# Point mutants of a minibinder against 2,3-dihydroxy-2,3-dihydro-p-cumate dehydrogenase

The target was 2,3-dihydroxy-2,3-dihydro-p-cumate dehydrogenase from Gammaproteobacteria.

Target sequence: MAWSTTLDAGILRDGLLVKVKDGEMTKLSLAQWQAVIDVNLTGVFLCTREVAAKMIEQKSQGAIINISSISRAGNIGQTNYSAAKAGVAAATVTWARELARYGIRVAGVAPGFIETEMTGSMRPEALEKMTSAIPLKRMGRPDEIAHSVAYILENDYYSGRILELDGAMRI

Starting binder: RRRLVAIFWPHEEPTPDGPWYIFAEGYLDGKSFELYFNPETGKARLILTDDDGEEEVEIIDLR

Co-folded model of the target and the binder:
């Protein structure tokens, strides 16, 4: 079972665009692409639209925070996931600009590699290999993501931006 | 007046009664909320929970 120790937002259907194994070509299928787009991008759009509409109708001000990912910059094996997370990041900026006149802020957080219960049970050697590419030499903790979310909520001037929280890792 | 906070953090796995995916959580008008999305039906499920643990459920057609 390939648990997502690096992901905590949305579904995953990872695969290479094309690959050859034992002389056989395989291709990332449209279904594999669409499954991720339907949930991680289209779902976010539809639900954000409805939440924003309710806020405007009720004259409720506040904030919408979208969780993107470091993978929005592109990651091997994540044609679909990276596209969805990049789409959410771009839409966040658009929505922040459109909704500002209603007192609605829209912002995001793009986490890198974050600890899960699975990572807590990893062998030390596997954990070291996973974290070797992270300049801070460790994964982020869920409470560190929560801290960034709290910052956005508490800072009424923060809108239309994505807060990257990745230990200085570049992918 | 009223304030709404919504954190969109779609989960990896659907609920057991699927394919509902938990999509967002937050705070609306003094109550906590959870929002679920069903990609097969295009519907959302909004659950509001007050301080006493009482739930209100709304199904929203997103199409």
């Amino acid at each position: 079972m390939a648990w997502s120790t690096t992901l905590d937002a949305g579904i995953l259907r990872d695969g290479l665009l094309v690959k050859v194994k034992d002389g056989e070509m395989t291709k990332l299928s449209l279904a594999q692409w669409q499954a991720v787009i339907d949930v991680n991008l289209t779902g976010v759009f539809l639900c954000t639209r409805e939440v924003a509409a309710k806020m405007i109708e009720q004259k409720s001000q506040g904030a919408i925070i979208n969780i993107s990912s470091i993978s929005r910059a592109g990651n091997i094996g994540q044609t679909n996931y990276s596209a969805a997370k990049a789409g959410v990041a771009a839409a966040t900026v658009t929505w922040a600009r459109e909704l500002a006149r209603y007192g609605i802020r829209v912002a995001g957080v793009a986490p890198g590699f974050i600890e899960t219960e699975m990572t807590g049970s990893m062998r030390p050697e596997a954990l070291e290999k996973m974290t070797s590419a992270i300049p801070l030499k460790r994964m982020g903790r869920p409470d560190e993501i929560a801290h960034s979310v709290a910052y956005i909520l508490e800072n009424d001037y923060y809108s239309g931006r994505i807060l990257e929280l990745d230990g200085a890792m570049r992918i | 007046r009223r304030r709404l906070v919504a954190i969109f953090w779609p989960h990896e796995e659907p609920t057991p009664d699927g394919p509902w995916y938990i999509f967002a959580e937050g705070y609306l008008d003094g109550k906590s909320f959870e929002l679920y999305f069903n990609p097969e039906t295009g519907k959302a499920r909004l659950i509001l929970t007050d301080d006493d643990g009482e739930e209100e459920v709304e199904i929203i057609d997103l199409r």

Every outcome came from scoring the interface of a predicted structure, so nothing was measured.

## Trp9 to Tyr

Changing binder loop residue Trp9 to Tyr left predicted affinity about level with that of the parent, here the starting design. Tryptophan had rested against the target's Ala9, Ile67 and Ile145, whereas tyrosine kept only Ile67. A smaller aromatic ring apparently sufficed, but Trp9 was retained.

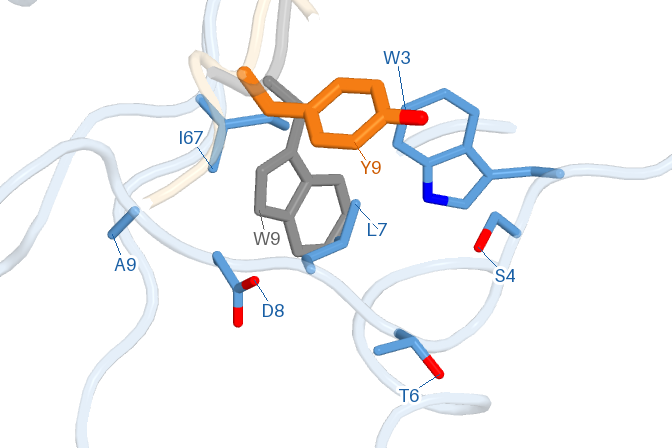
Trp9 to Tyr, with the old side chain gray, the new one orange and target residues, including Trp3, Ala9 and Ile67, blue. Throughout, dashed lines are the polar contacts of just the one model drawn; the description keeps to bonds found in a majority of the models.

## Leu35 to Ala

Leu35 to Ala, in the binder's third strand, was inferior by the score. Leucine had touched Cys47 on a target helix, and the mutant could not be placed confidently on the target. Alanine's methyl group was probably too short to fill that space.

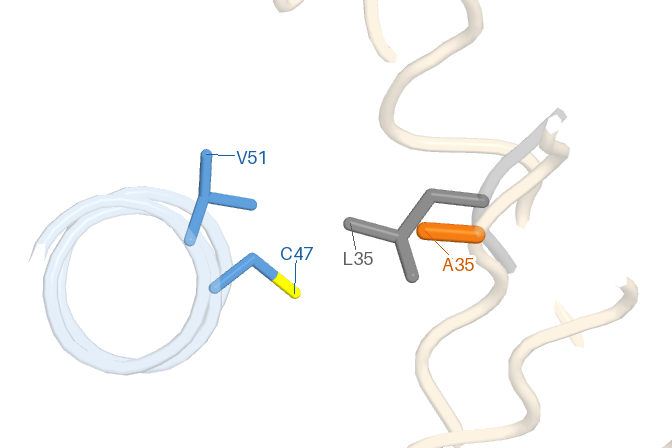
Leu35 to Ala, beside target Cys47 and Val51.

## Tyr21 to Leu

With Tyr21 to Leu in its second strand, the binder was about as likely to bind as the parent, by the model. Leucine still met target Val39 but missed Ile11. Elsewhere, binder Trp9 lost target Ile145, and binder Arg3 no longer sat near the like-charged target Arg105. These effects may have been small or offsetting, and the parent stayed.

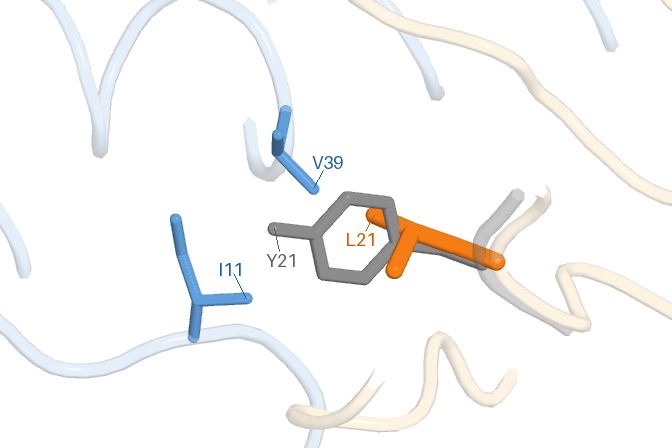
Tyr21 to Leu, near target Ile11 and Val39.

## Glu58 to Tyr

Predicted affinity fell with Glu58 to Tyr in the binder's fifth strand. Glutamate had formed a salt bridge with target Lys54, while the neutral tyrosine found no lasting partner. Losing the charge pair was the likely cost.

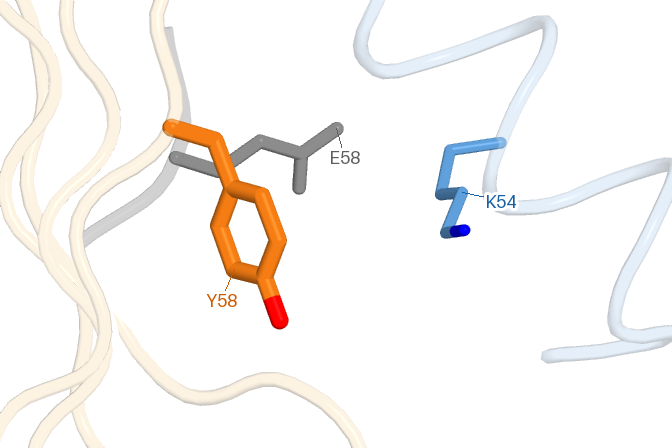
Glu58 to Tyr, with target Lys54.

## Phe8 to Tyr

Phe8 to Tyr made the design less likely to bind, by the model. From the binder's first strand, phenylalanine had nestled among target Cys47, Thr48, Val51, Ile64 and Asn66, with backbone hydrogen bonds to Ile65 and Ile67. The mutant gave no reliable binding arrangement. Presumably this largely nonpolar pocket lacked the room or a hydrogen-bonding partner for a hydroxyl group.

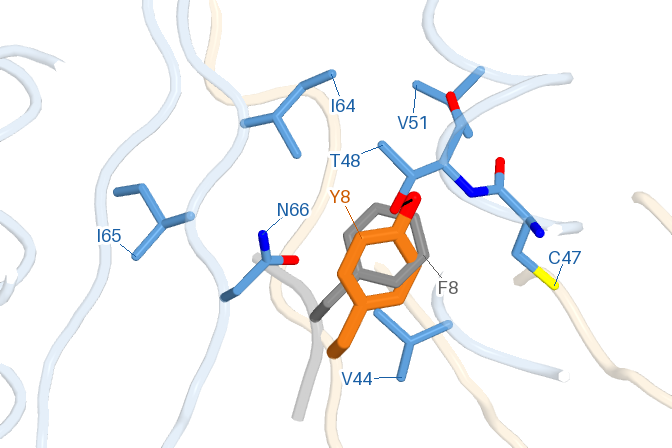
Phe8 to Tyr, among target residues including Cys47, Thr48, Val51 and Ile64.

## Leu62 to Glu

Leu62 to Glu, in the binder's C-terminal loop, lowered predicted affinity. Leucine had lain against target Leu46 and Glu50, its backbone hydrogen-bonded to Arg49. With glutamate, the binder's placement became uncertain. A plausible reason was that the mutation removed hydrophobic contact and brought a negative charge toward Glu50.

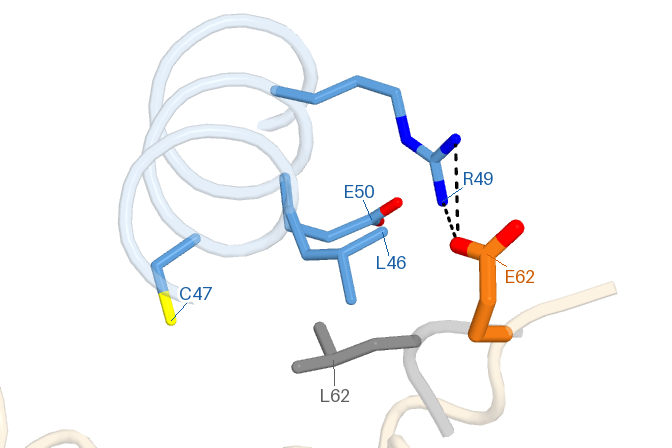
Leu62 to Glu, beside target Leu46, Cys47, Arg49 and Glu50.

## His11 to Ser

The binder loop mutation His11 to Ser was superior by the score, and this mutant became the parent. Both side chains only grazed target Gly10 and Ile11, so direct contacts did not explain the gain. Binder Glu12 acquired a hydrogen bond to the backbone of target Asp8, although binder Ile7 lost target Ile67. The smaller serine may have let the loop settle more favorably.

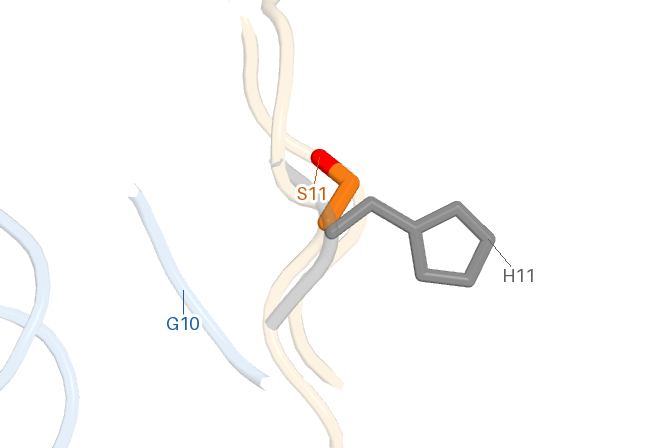
His11 to Ser, near target Gly10.

## Phe37 to Trp

Predicted affinity fell sharply with Phe37 to Trp in the binder's third strand. Tryptophan kept the contacts with target Gly43, Leu46 and Cys47 and extended to Asp38 and Val39, while binder Ile7 and Pro10 also gained packing. However, binder Glu12 lost its hold on target Asp8, and the binder's own Leu46 left target Lys54. The larger ring may have shifted the binder on the helix, making new contacts at the expense of overall fit.

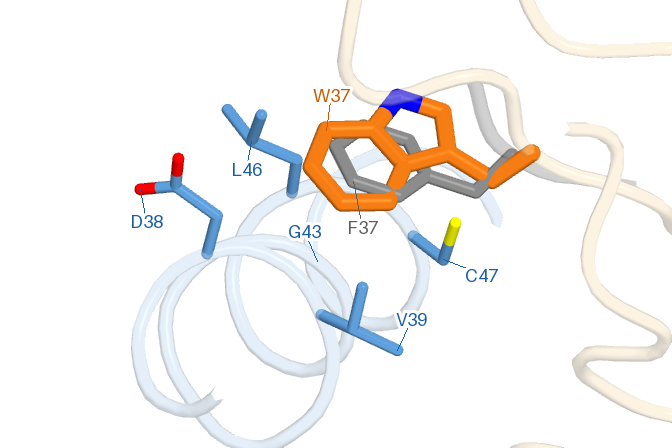
Phe37 to Trp, against target Asp38, Val39, Gly43, Leu46 and Cys47.

## Leu35 to Phe

Changing binder Leu35 to Phe gave a mutant far inferior by the score. Either residue touched target Cys47, so the contacts offered no explanation. Taken with the alanine mutant, this suggested a space suited to a medium aliphatic side chain, which a rigid ring would crowd.

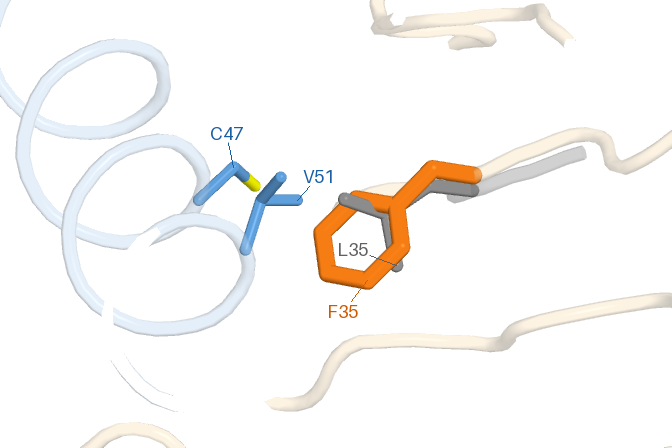
Leu35 to Phe, beside target Cys47 and Val51.

## Leu62 to Met

By the model, the binder was less likely to bind with Leu62 to Met. Methionine preserved the packing against target Leu46 and Glu50 and the hydrogen bond to Arg49, and also reached Cys47, while binder Trp9 lost target Leu7. The cause was unclear, though leucine's branched shape may have mattered as well as its hydrophobicity.

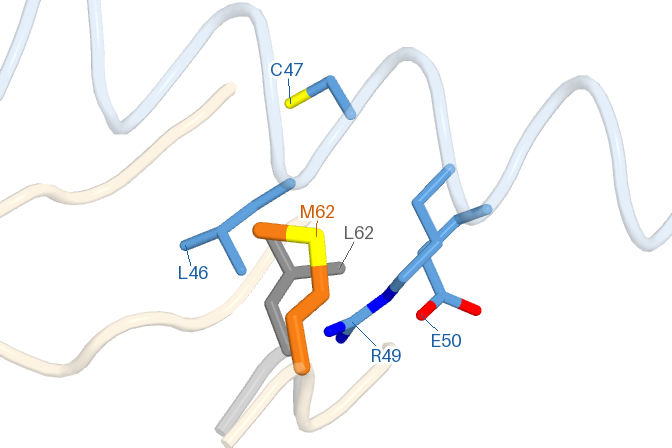
Leu62 to Met, with target Leu46, Cys47, Arg49 and Glu50.

## Trp9 to Ile

Trp9 to Ile caused a large fall in predicted affinity. In this parent, the binder's tryptophan had touched target Leu7, Ala9, Ile67 and Ile145 and hydrogen-bonded to the Asp8 backbone. Isoleucine met only target Trp3 and Ile67, and binder Glu12 also lost its bond to Asp8. Since tyrosine had been tolerated in the starting design, the site seemed to prefer a flat aromatic ring to a branched aliphatic group.

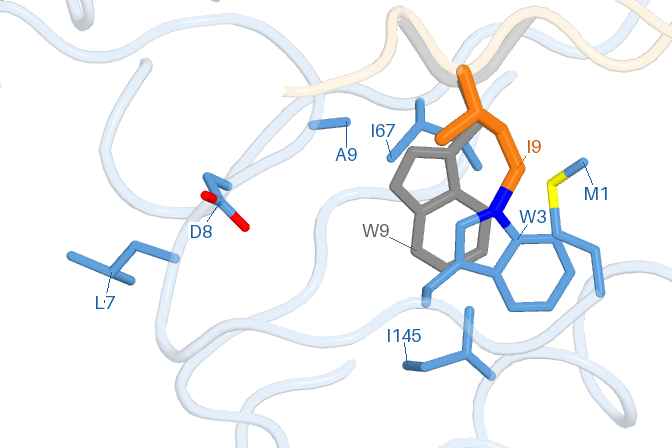
Trp9 to Ile, among target residues including Trp3, Asp8, Ile67 and Ile145.

## Glu12 to Asp

Shortening binder loop residue Glu12 to Asp was inferior by the score. Despite their like charges, glutamate had leaned on target Asp8 and bonded to its backbone, whereas aspartate made no persistent contact. Binder Trp9 lost target Leu7 and Ala9, and binder Pro10 lost its backbone bond to target Gly10. Aspartate probably lacked the reach, and new packing by binder Leu4, Ile7 and Pro10 did not compensate.

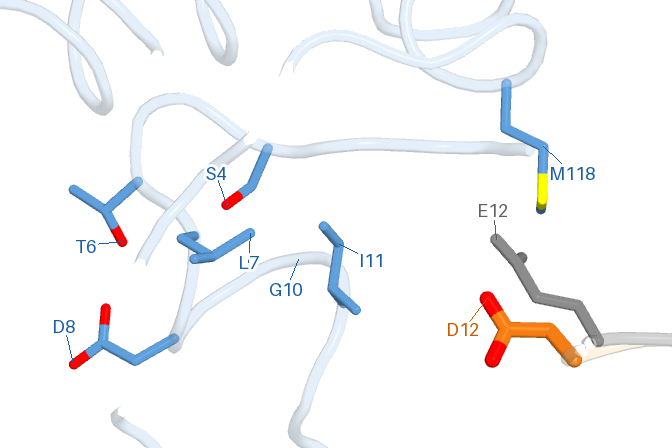
Glu12 to Asp, near target residues including Leu7, Asp8 and Gly10.

## Phe8 to Leu

Predicted affinity fell on changing binder Phe8 to Leu. The backbone hydrogen bonds survived, as did contact with target Cys47, Thr48 and Asn66, but the side chain lost Val51 and Ile64 while picking up Val44. Leucine likely underfilled the pocket. With tyrosine also disfavored, both ring size and a nonpolar tip appeared to matter.

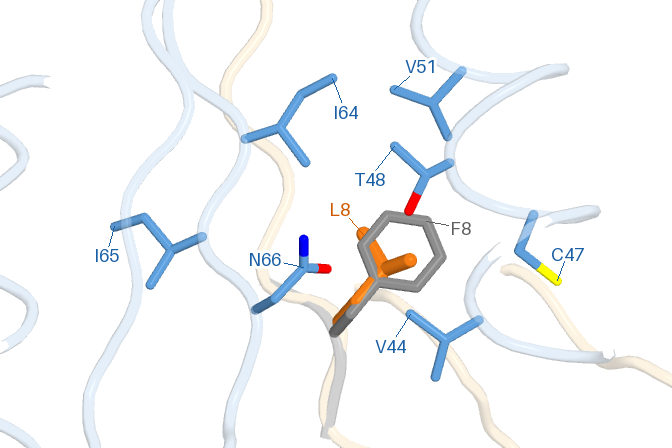
Phe8 to Leu, among target residues including Val44, Cys47, Val51 and Ile64.

## Ile7 to Val

Ile7 to Val, in the binder's first strand, was about equal by the score and was not carried forward. Isoleucine had pressed against target Val149, while valine only brushed Ile65 and Val149. That packing seemed to contribute little.

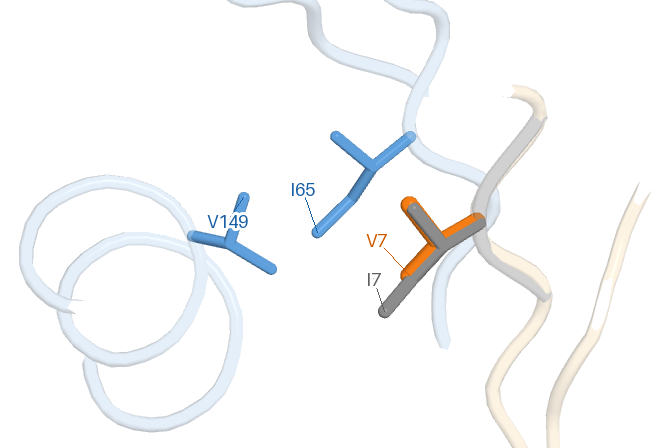
Ile7 to Val, near target Ile65 and Val149.

## Phe23 to Met

Predicted affinity rose sharply with Phe23 to Met in the binder's second strand, and this mutant became the parent. Methionine covered the same target helix residues as phenylalanine: Val39, Gly43, Val44 and Cys47. The differences lay elsewhere, as binder Ile7, Pro10 and Leu62 gained target Ile67, Val44 and Cys47, respectively. Meanwhile, binder Trp9 lost target Leu7 and Ala9, and Pro10 lost its backbone bond to target Gly10. A slimmer, flexible side chain may have let the sheet sit more snugly on the helix, outweighing those loop contacts.

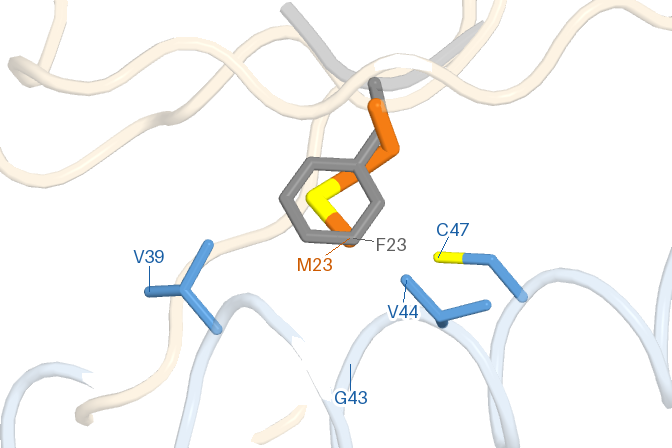
Phe23 to Met, against target Val39, Gly43, Val44 and Cys47.

## Leu4 to Ser

Leu4 to Ser, in the binder's first strand, made binding more likely by the model and was carried forward. Serine gave up target Val51 but kept Met55 and the backbone bonds to Gln61 and Ala63, and it added a hydrogen bond to Ser60. Binder Leu62 lost target Cys47. A small polar residue apparently suited this spot, where a target loop offered a partner for its hydroxyl.

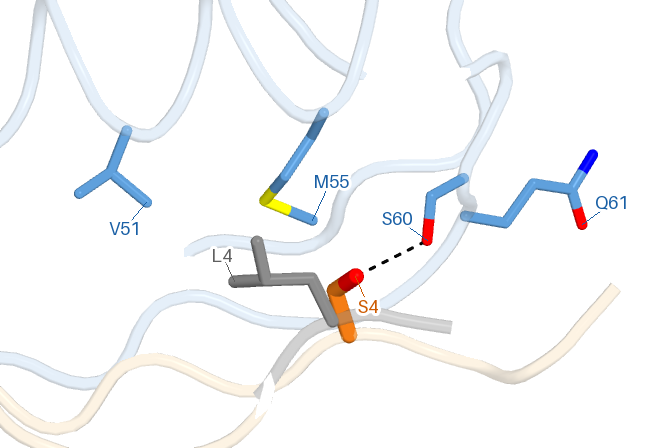
Leu4 to Ser, beside target Val51, Met55, Ser60 and Gln61.

## Leu46 to Gln

Predicted affinity held about steady with Leu46 to Gln in the binder's fourth strand, so the parent was kept. Both side chains lay against target Lys54, and binder Leu62 regained target Cys47. Contact with the lysine did not seem to require a strictly hydrophobic residue.

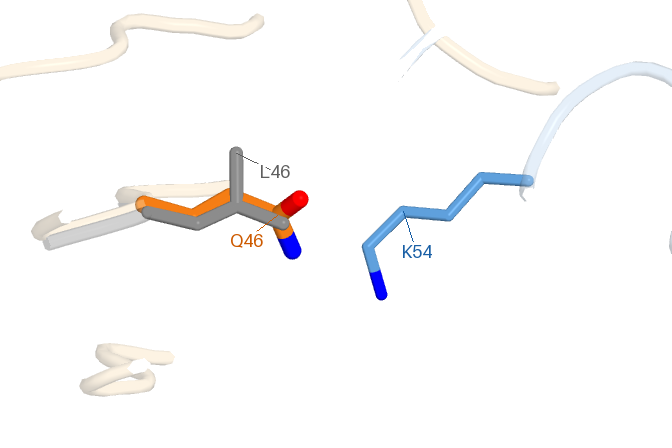
Binder Leu46 to Gln, with target Lys54.

## The best design and what the predictions favored

The best design combined His11 to Ser, Phe23 to Met and Leu4 to Ser. It was far superior to the start by the score, and its interface was predicted with confidence.

Final binder: RRRSVAIFWPSEEPTPDGPWYIMAEGYLDGKSFELYFNPETGKARLILTDDDGEEEVEIIDLR

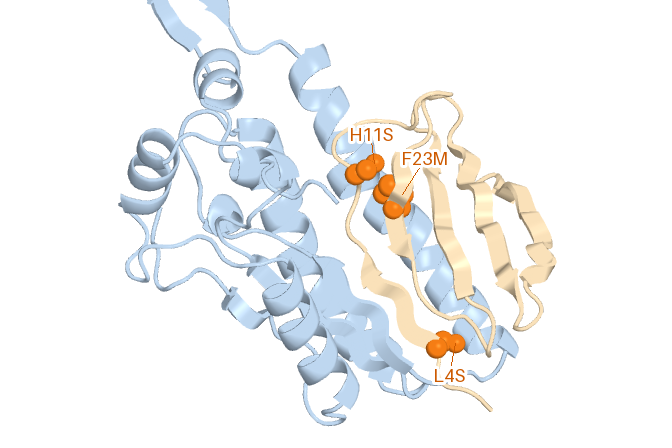
The final complex, with the target pale blue, the binder pale orange and the changed side chains Ser4, Ser11 and Met23 as orange spheres.

The predictions favored a binder whose first strand paired, through the backbones of residues 4, 6 and 8, with the target from Gln61 to Ile67. Along that binder strand, they preferred a small hydrogen-bonding serine at position 4 and a pocket-filling phenylalanine at 8. The following loop did best with an aromatic residue at 9, serine at 11 and the full length of glutamate at 12.

Against the target helix around Gly43 and Cys47, the model favored closely fitted hydrophobic side chains on the binder: flexible Met23, medium-sized Leu35 and Leu62, and aromatic Phe37. Binder Glu58 supplied the opposite charge to target Lys54, while binder positions 7, 21 and 46 tolerated the mutations tried.

By these predictions, the binder changes to avoid were extra bulk at 35 or 37, loss of the ring at 8 or 9, a hydroxyl at 8, shortening at 12 or 35, glutamate or methionine at 62, and loss of the charge at 58.